# Fitting an antibody to a helix-turn-helix protein

The surface this antibody covers is a short run of helices and loops on a helix-turn-helix protein from Alphaproteobacteria. It mixes acidic, basic, small polar and hydrophobic side chains.

The target sequence: MISIEQIRAARGLLGWSQTDLAEAAGRSLPTIKRLERESDDGSAVSEDVRDAVRAALEKAGVEFIPENGGGAGVRMRKRKR

The starting antibody Fv: VH: QVQLQESGPGLVKPSETLSLTCTVSGFSVSSADWHWVRQAPGKGLEWLGVIYRDGVTDYNTPFTSRLTISVDTSKNQFSLKLSSVTAADTAVYYCARLPTIGSHHWGQGTLVTVSS VL: EIVLTQSPDFQSVTPKEKVTITCRASQSVSRHLHWYQQKPDQSPKLLIKHASELDSGIPSRFSGSGSGTDFTLTINSLEAEDAATYYCQQYDDTPFTFGQGTKLEIK

Folding the sequences together gives this model.
Amino acid sequence: MISIEQIRAARGLLGWSQTDLAEAAGRSLPTIKRLERESDDGSAVSEDVRDAVRAALEKAGVEFIPENGGGAGVRMRKRKR
Amino acid sequence: QVQLQESGPGLVKPSETLSLTCTVSGFSVSSADWHWVRQAPGKGLEWLGVIYRDGVTDYNTPFTSRLTISVDTSKNQFSLKLSSVTAADTAVYYCARLPTIGSHHWGQGTLVTVSS
Amino acid sequence: EIVLTQSPDFQSVTPKEKVTITCRASQSVSRHLHWYQQKPDQSPKLLIKHASELDSGIPSRFSGSGSGTDFTLTINSLEAEDAATYYCQQYDDTPFTFGQGTKLEIK
């Protein structure tokens, strides 16, 4: 499961506002604000919102790097020739 | 292609509710976020609010108690209701699709005058 | 609320000259700023998105620059058809806001 920090970093790589992310994920801006607010426990967004956000970021060219030897991360996908 | 057209009364009395409808052609109203923007005569553009495709709304601060934006999927329309109007609400009202990626679409605008 | 302040409010310009319009935000909006053109009795028309990306079909004489709080719209060689009012608009956070507008007229 991707972290809030990975989501914020992915938006940064794309130069996206929370508004851009909301639009790409098909969600409202308040929902994205809730998702990115750390320490929102039982009132956090649902799993399907997180999946939509991940899918939108990946479609825009972000790769999520799992924790494996190093910490979890994000990078831009390389364009194919 | 995507077209937006505002409709509704051009004259509304003070204290009553201003009600406008935007008819969307060439695109499903359920597949985008929809905005209302107004412009008082001789003045600048003022963002009123948005309804997101998940049904959540977000309104500009002065309007939070008076403004309602809603969607009617069966008619492929979205609408604006502004209660308790005054002369200060006289403006051209635009409906719009304002994606951050891709083309913007604006209605033609409709003048609503608030007068006795 | 993020306030956008444009400068100048009004400018009378000669065709073929370079025109520069500025927009200053009351807090950083990163690059989340659009520029619109509006001619009399018409809806606004998107010119520049994401501070610097020319919208499809917009002539290359238009350009945008800036990030954070300071943004510039440039018309490199003014044409008569560019007489209009220009607005910046931020989409970084709600409420979304517009600048007060800059009216350009032809001398």

All structures and binding outcomes here come from computation, and none has been measured. Numbering is sequential along each chain, without an antibody numbering scheme.

At the start, heavy-chain Tyr52 lies against target Ser28, Leu29 and Pro30, while the third heavy-chain loop reaches target Trp16, Asp20 and Glu23. Light-chain His32 meets target Gly15 and Ser17, and light-chain Asp93 forms a salt bridge with target Lys33. Each step modifies the baseline, the best design so far.

## Step 1

What's the binding verdict on heavy-chain p.Asp33Phe with light-chain p.Tyr91Glu/p.Phe96Val? Favorable: predicted binding is much stronger, and this becomes the baseline.

Heavy-chain Asp33 only grazed target Glu23, whereas phenylalanine rests against target Thr19, Ala22 and Glu23. Heavy-chain Arg97 also gains a salt bridge to that glutamate. Replacing an acid near another acid with a broad ring plausibly helps, though no substitution is tested alone.

Light-chain Glu91 trades a backbone hydrogen bond to target Thr19 for a bond to target Ser17, but sits near the like charge of target Asp20. Light-chain Val96 makes no lasting contact.

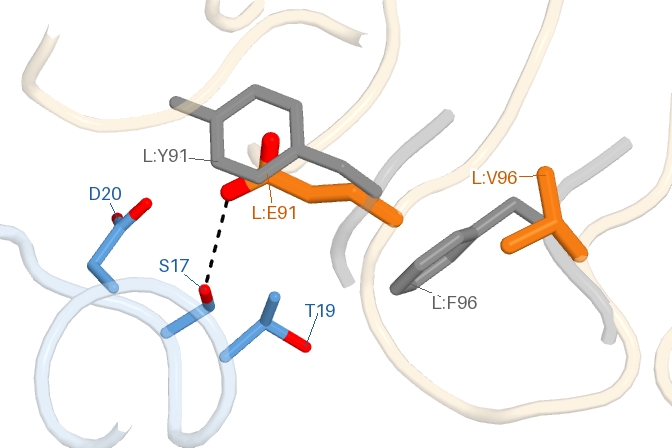
Light-chain p.Tyr91Glu/p.Phe96Val, with old side chains gray, new ones orange, and target Ser17, Thr19 and Asp20 blue. In every panel, a dashed line is a polar contact in that particular model; only those that persist from model to model count as bonds in the text.

## Step 2

Does heavy-chain p.Val56Glu/p.Thr100Val/p.Ile101Arg strengthen binding? No, modelled binding gets much weaker, so the baseline stays.

Heavy-chain Ile101 fitted against target Trp16, Asp20 and Ala24. Arginine exchanges that packing for a salt bridge to target Asp20 and a hydrogen bond to the backbone of target Gly15. Heavy-chain Glu56 bonds to target Ser28, but heavy-chain Arg97 loses its bridge. The new polar contacts apparently cannot repay the losses.

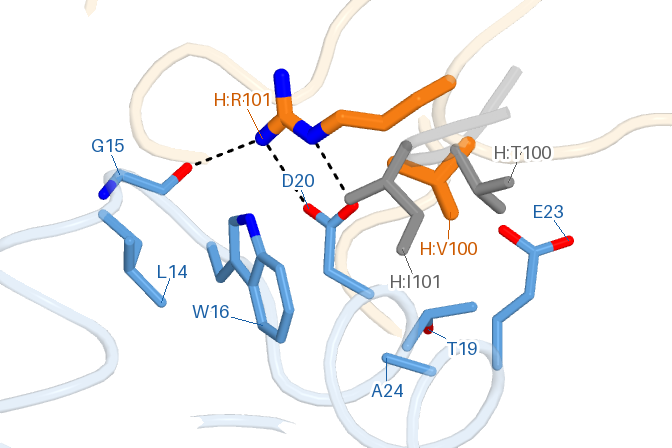
Heavy-chain p.Thr100Val/p.Ile101Arg near target Gly15, Trp16, Asp20 and Glu23.

## Step 3

What's heavy-chain p.Phe33Asn/p.Arg53Gln/p.Ile101Leu likely to do to binding? It is predicted to diminish it greatly, and is dropped.

Heavy-chain Asn33 loses the ring's packing, Gln53 only brushes target Gly26, and Leu101 gives up isoleucine's contacts. The heavy-chain Arg97 bridge goes too. Leucine is as large as isoleucine, so branching may matter here.

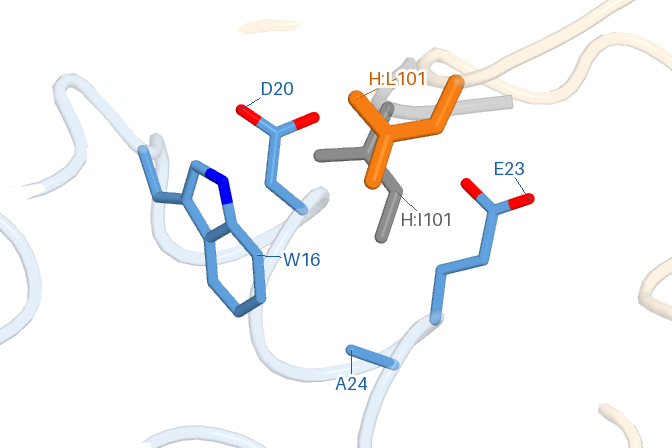
Heavy-chain p.Ile101Leu beside target Trp16, Asp20, Glu23 and Ala24.

## Step 4

Should we keep or cut heavy-chain p.Tyr52His/p.Thr100Arg with light-chain p.His32Gln? Cut; computed binding worsens sharply.

The replaced residues held three separate places on the target: Ser28 through Pro30, Glu23 and Ser17. The variant has no reliable bound arrangement, so contacts cannot show which change matters.

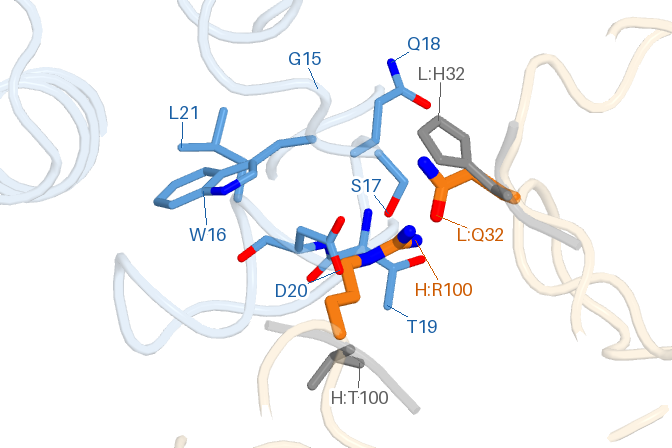
Heavy-chain p.Thr100Arg and light-chain p.His32Gln, laid onto the baseline pose near target Ser17, Thr19 and Asp20.

## Step 5

Is binding worse or better with heavy-chain p.Asp54Gly/p.Asp58Gln/p.Ile101Val? Worse, by prediction, and the baseline holds.

Heavy-chain Val101 keeps target Trp16 and Asp20 but no longer reaches Ala24. Heavy-chain Gly54 loses faint contacts, while Gln58 gains packing against target Pro30. The shorter valine or a more flexible glycine-containing loop could explain the decline.

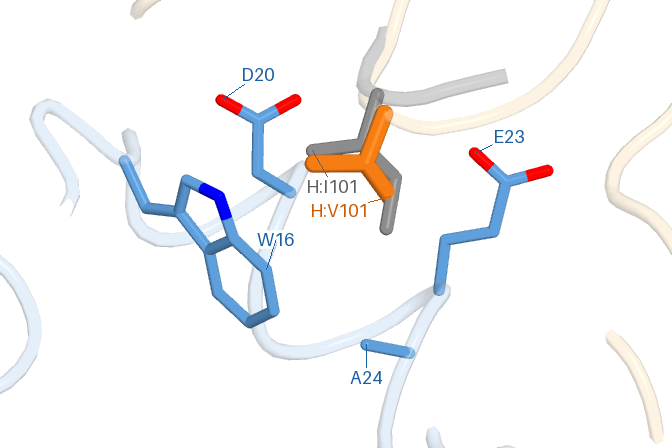
Heavy-chain p.Ile101Val with target Trp16, Asp20, Glu23 and Ala24.

## Step 6

What's the verdict on heavy-chain p.Arg53Val/p.Arg97His/p.Ile101Leu? Unfavorable: weaker binding is expected, so the set is discarded.

Heavy-chain His97, shorter than arginine and usually neutral, makes no salt bridge to target Glu23. Heavy-chain Leu101 again loses isoleucine's packing, and Val53 only skims target Gly26. Either of the first two losses is a plausible cause.

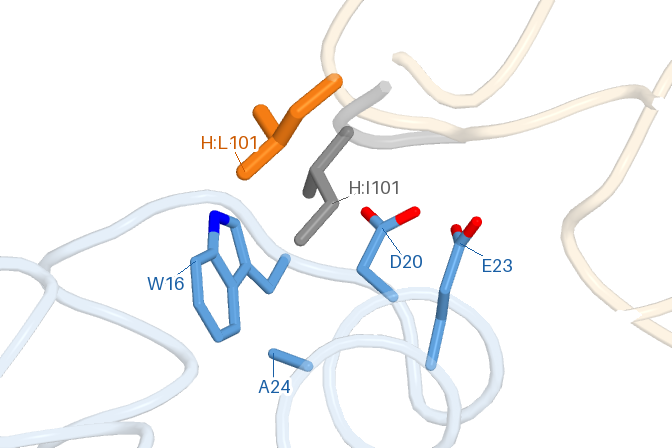
Heavy-chain p.Ile101Leu near target Trp16, Asp20, Glu23 and Ala24.

## Step 7

Does heavy-chain p.Arg97Pro/p.Ile101Val with light-chain p.Asp93Arg strengthen binding? No, predicted binding is far weaker, and the baseline remains.

No dependable complex emerges. The substitutions remove the salt-bridge partners of target Glu23 and Lys33, and the new arginine may repel that lysine.

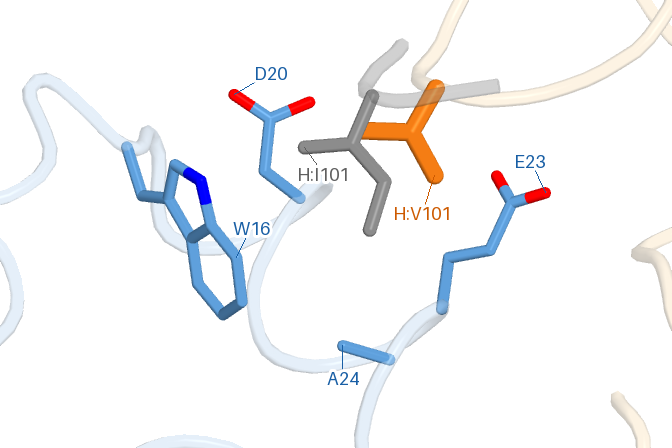
Heavy-chain p.Ile101Val beside target Trp16, Asp20, Glu23 and Ala24.

## Step 8

What's heavy-chain p.Phe33Trp/p.Thr100Ile with light-chain p.His32Asp likely to do? It is expected to diminish binding severely, and is set aside.

The variant's placement is uncertain, so explanations are tentative. Tryptophan may be too bulky for phenylalanine's place, isoleucine lacks threonine's hydroxyl for bonding to target Glu23, and aspartate adds negative charge near an acidic surface.

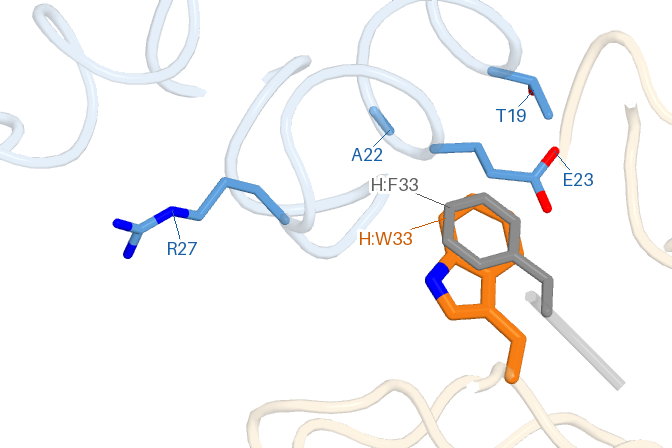
Heavy-chain p.Phe33Trp with target Thr19, Ala22, Glu23 and Arg27.

## Step 9

What's the call on heavy-chain p.Arg53Val/p.Val56Glu with light-chain p.Asp92Tyr? Keep; modelled binding improves, making this the new baseline.

Light-chain Asp92 had no stable contact, but tyrosine leans on target Ser17 and bonds through its own backbone to target Thr19. Heavy-chain Glu56 adds a hydrogen bond to target Ser28 and packing against Pro30, while heavy-chain Val53 still covers target Gly26. Heavy-chain Asp54 regains a bond to the backbone of target Ser28, although light-chain His32 and Glu91 lose their bonds to target Ser17.

Both heavy-chain substitutions appeared earlier in losing sets, a reminder that a combination's result does not judge each member.

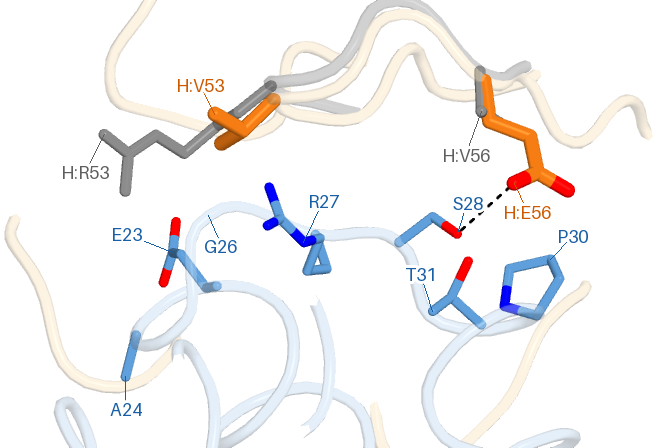
Heavy-chain p.Arg53Val/p.Val56Glu near target Gly26, Arg27, Ser28 and Pro30.

## Step 10

Is binding worse or better with heavy-chain p.Tyr52Gly/p.Gly102Arg and light-chain p.His32Ala? Far worse in the prediction, so nothing carries forward.

The complex cannot be placed reliably. Removing the rings that covered target Ser28 through Pro30 and target Ser17 probably loosens both ends of the site.

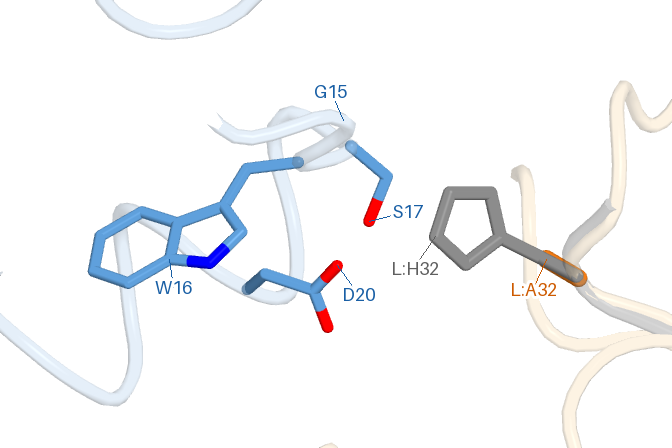
Light-chain p.His32Ala, laid onto the baseline pose beside target Gly15, Trp16, Ser17 and Asp20.

## Step 11

What's the binding verdict on heavy-chain p.Thr100His/p.Ile101Tyr with light-chain p.Thr94Arg? Unfavorable: computed binding is much weaker, and the baseline stands.

Heavy-chain His100 gains packing against target Thr19, Asp20 and Glu23, and light-chain Arg94 retains contact with target Leu29. However, heavy-chain Tyr101 merely brushes the surface isoleucine covered, and heavy-chain Phe33, Val53 and Asp54 each lose some packing. The larger rings may disturb the wider fit.

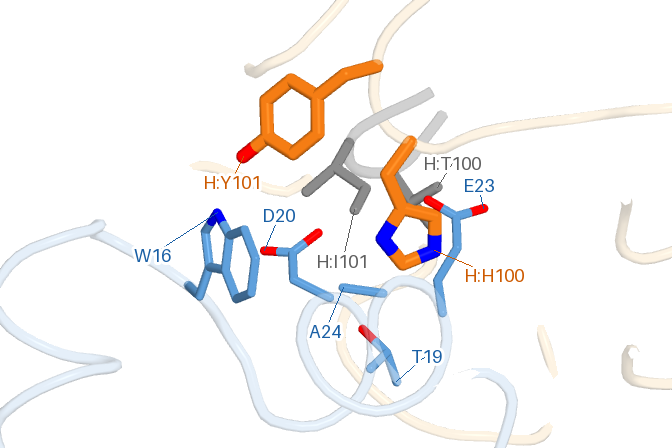
Heavy-chain p.Thr100His/p.Ile101Tyr with target Trp16, Thr19, Asp20 and Glu23.

## Step 12

Does heavy-chain p.Phe33Leu/p.Tyr52Phe with light-chain p.His32Ser strengthen binding? No, it is predicted to weaken it greatly, and is rejected.

Though they look mild, these substitutions remove rings beside target Ala22 and Ser17, along with tyrosine's hydroxyl. Without a trustworthy structure, their effects cannot be separated.

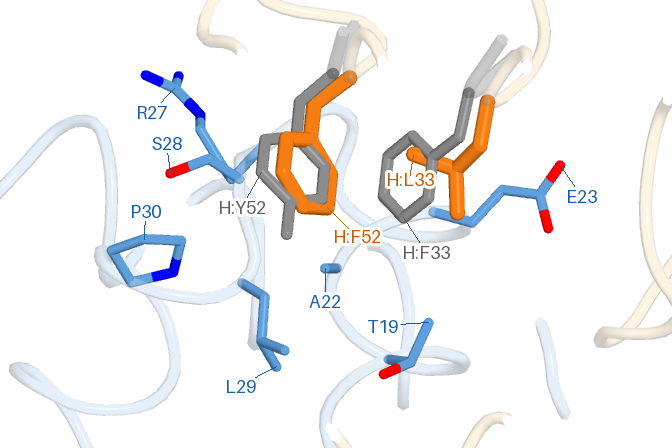
Heavy-chain p.Phe33Leu/p.Tyr52Phe near target Thr19, Ala22, Glu23 and Ser28 through Pro30.

## Step 13

What's heavy-chain p.Tyr52Asn/p.Asp58Phe with light-chain p.Glu91Tyr likely to do? Expected binding falls steeply, leaving the baseline in place.

Restoring light-chain Tyr91 removes an acid near target Asp20, but any relief may be outweighed by losing the heavy-chain Tyr52 ring. The modelled complex is too uncertain to confirm this.

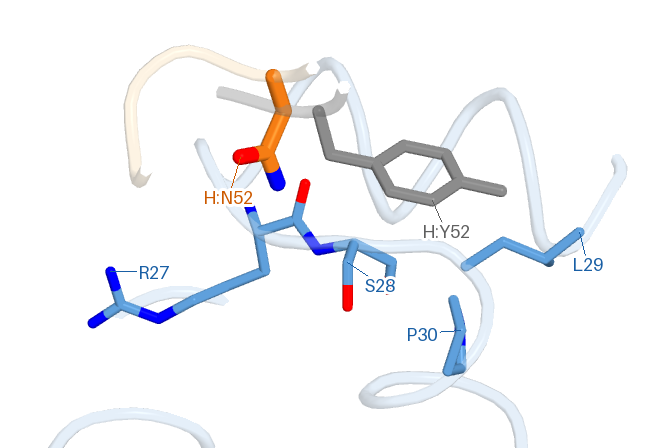
Heavy-chain p.Tyr52Asn, laid onto the baseline pose beside target Arg27 through Pro30.

## Step 14

Do we keep or cut heavy-chain p.Tyr52Val/p.Asp58Ile with light-chain p.Thr94Ile? Cut; predicted binding worsens greatly.

These hydrophobic side chains might seem suited to target Leu29 and Pro30, which the original residues touched, yet no convincing complex results. Hydrophobicity alone may not replace tyrosine's flat shape.

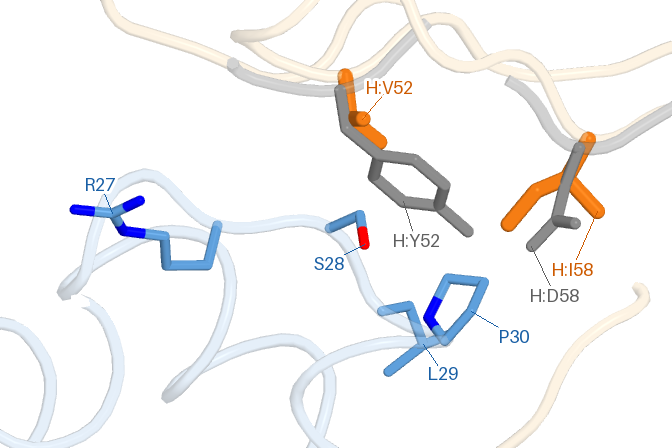
Heavy-chain p.Tyr52Val/p.Asp58Ile with target Arg27 through Pro30.

## Step 15

Is binding worse or better with heavy-chain p.Tyr52His/p.Glu56Phe/p.Gly102Leu? Much worse, as modelled, so the baseline is unchanged.

The new contacts cannot be read with confidence. Phenylalanine cannot supply glutamate's hydrogen bond to target Ser28, histidine offers less surface than tyrosine, and leucine might crowd target Glu23.

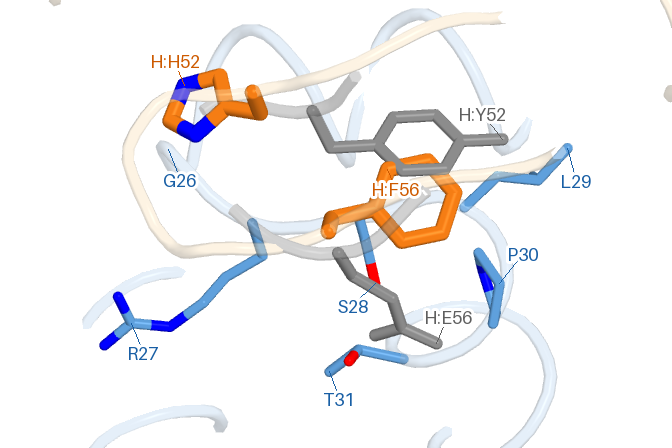
Heavy-chain p.Tyr52His/p.Glu56Phe, laid onto the baseline pose near target Gly26 through Thr31.

## What this target wants

The best design is the one from step 9: VH: QVQLQESGPGLVKPSETLSLTCTVSGFSVSSAFWHWVRQAPGKGLEWLGVIYVDGETDYNTPFTSRLTISVDTSKNQFSLKLSSVTAADTAVYYCARLPTIGSHHWGQGTLVTVSS VL: EIVLTQSPDFQSVTPKEKVTITCRASQSVSRHLHWYQQKPDQSPKLLIKHASELDSGIPSRFSGSGSGTDFTLTINSLEAEDAATYYCQQEYDTPVTFGQGTKLEIK

It carries heavy-chain p.Asp33Phe/p.Arg53Val/p.Val56Glu and light-chain p.Tyr91Glu/p.Asp92Tyr/p.Phe96Val. Its predicted binding is far better than the starting design's, with moderate confidence in the interface.

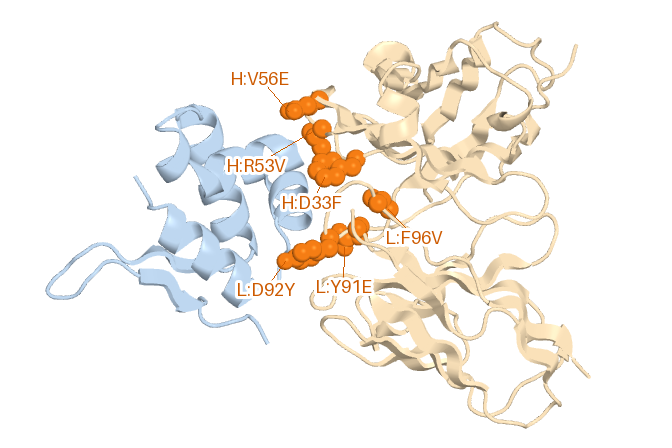
The final complex, with the target pale blue, the antibody pale orange, and side chains that differ from the start as orange spheres.

Because substitutions always come in groups, preferences at single positions are inferences. Around target Asp20 and Glu23, the predictions favor close packing alongside polar partners. On the heavy chain, that means a phenylalanine ring at 33, arginine at 97 for the salt bridge, a small hydrogen-bonding threonine at 100, and isoleucine at 101 reaching from target Trp16 to Ala24.

Along target Gly26 through Pro30, they favor heavy-chain Tyr52 and Val53 for packing, with Asp54 and Glu56 as hydrogen-bond acceptors. On the light chain, they favor His32 and Tyr92 against target Ser17, Thr94 against target Leu29, and acidic Asp93 opposite target Lys33.

The predictions argue against replacing heavy-chain Tyr52 or light-chain His32, since every set that does so loses a reliable fit. They also discourage reshaping heavy-chain Phe33 or Ile101, and gaining new contacts at the cost of the salt bridge to target Glu23.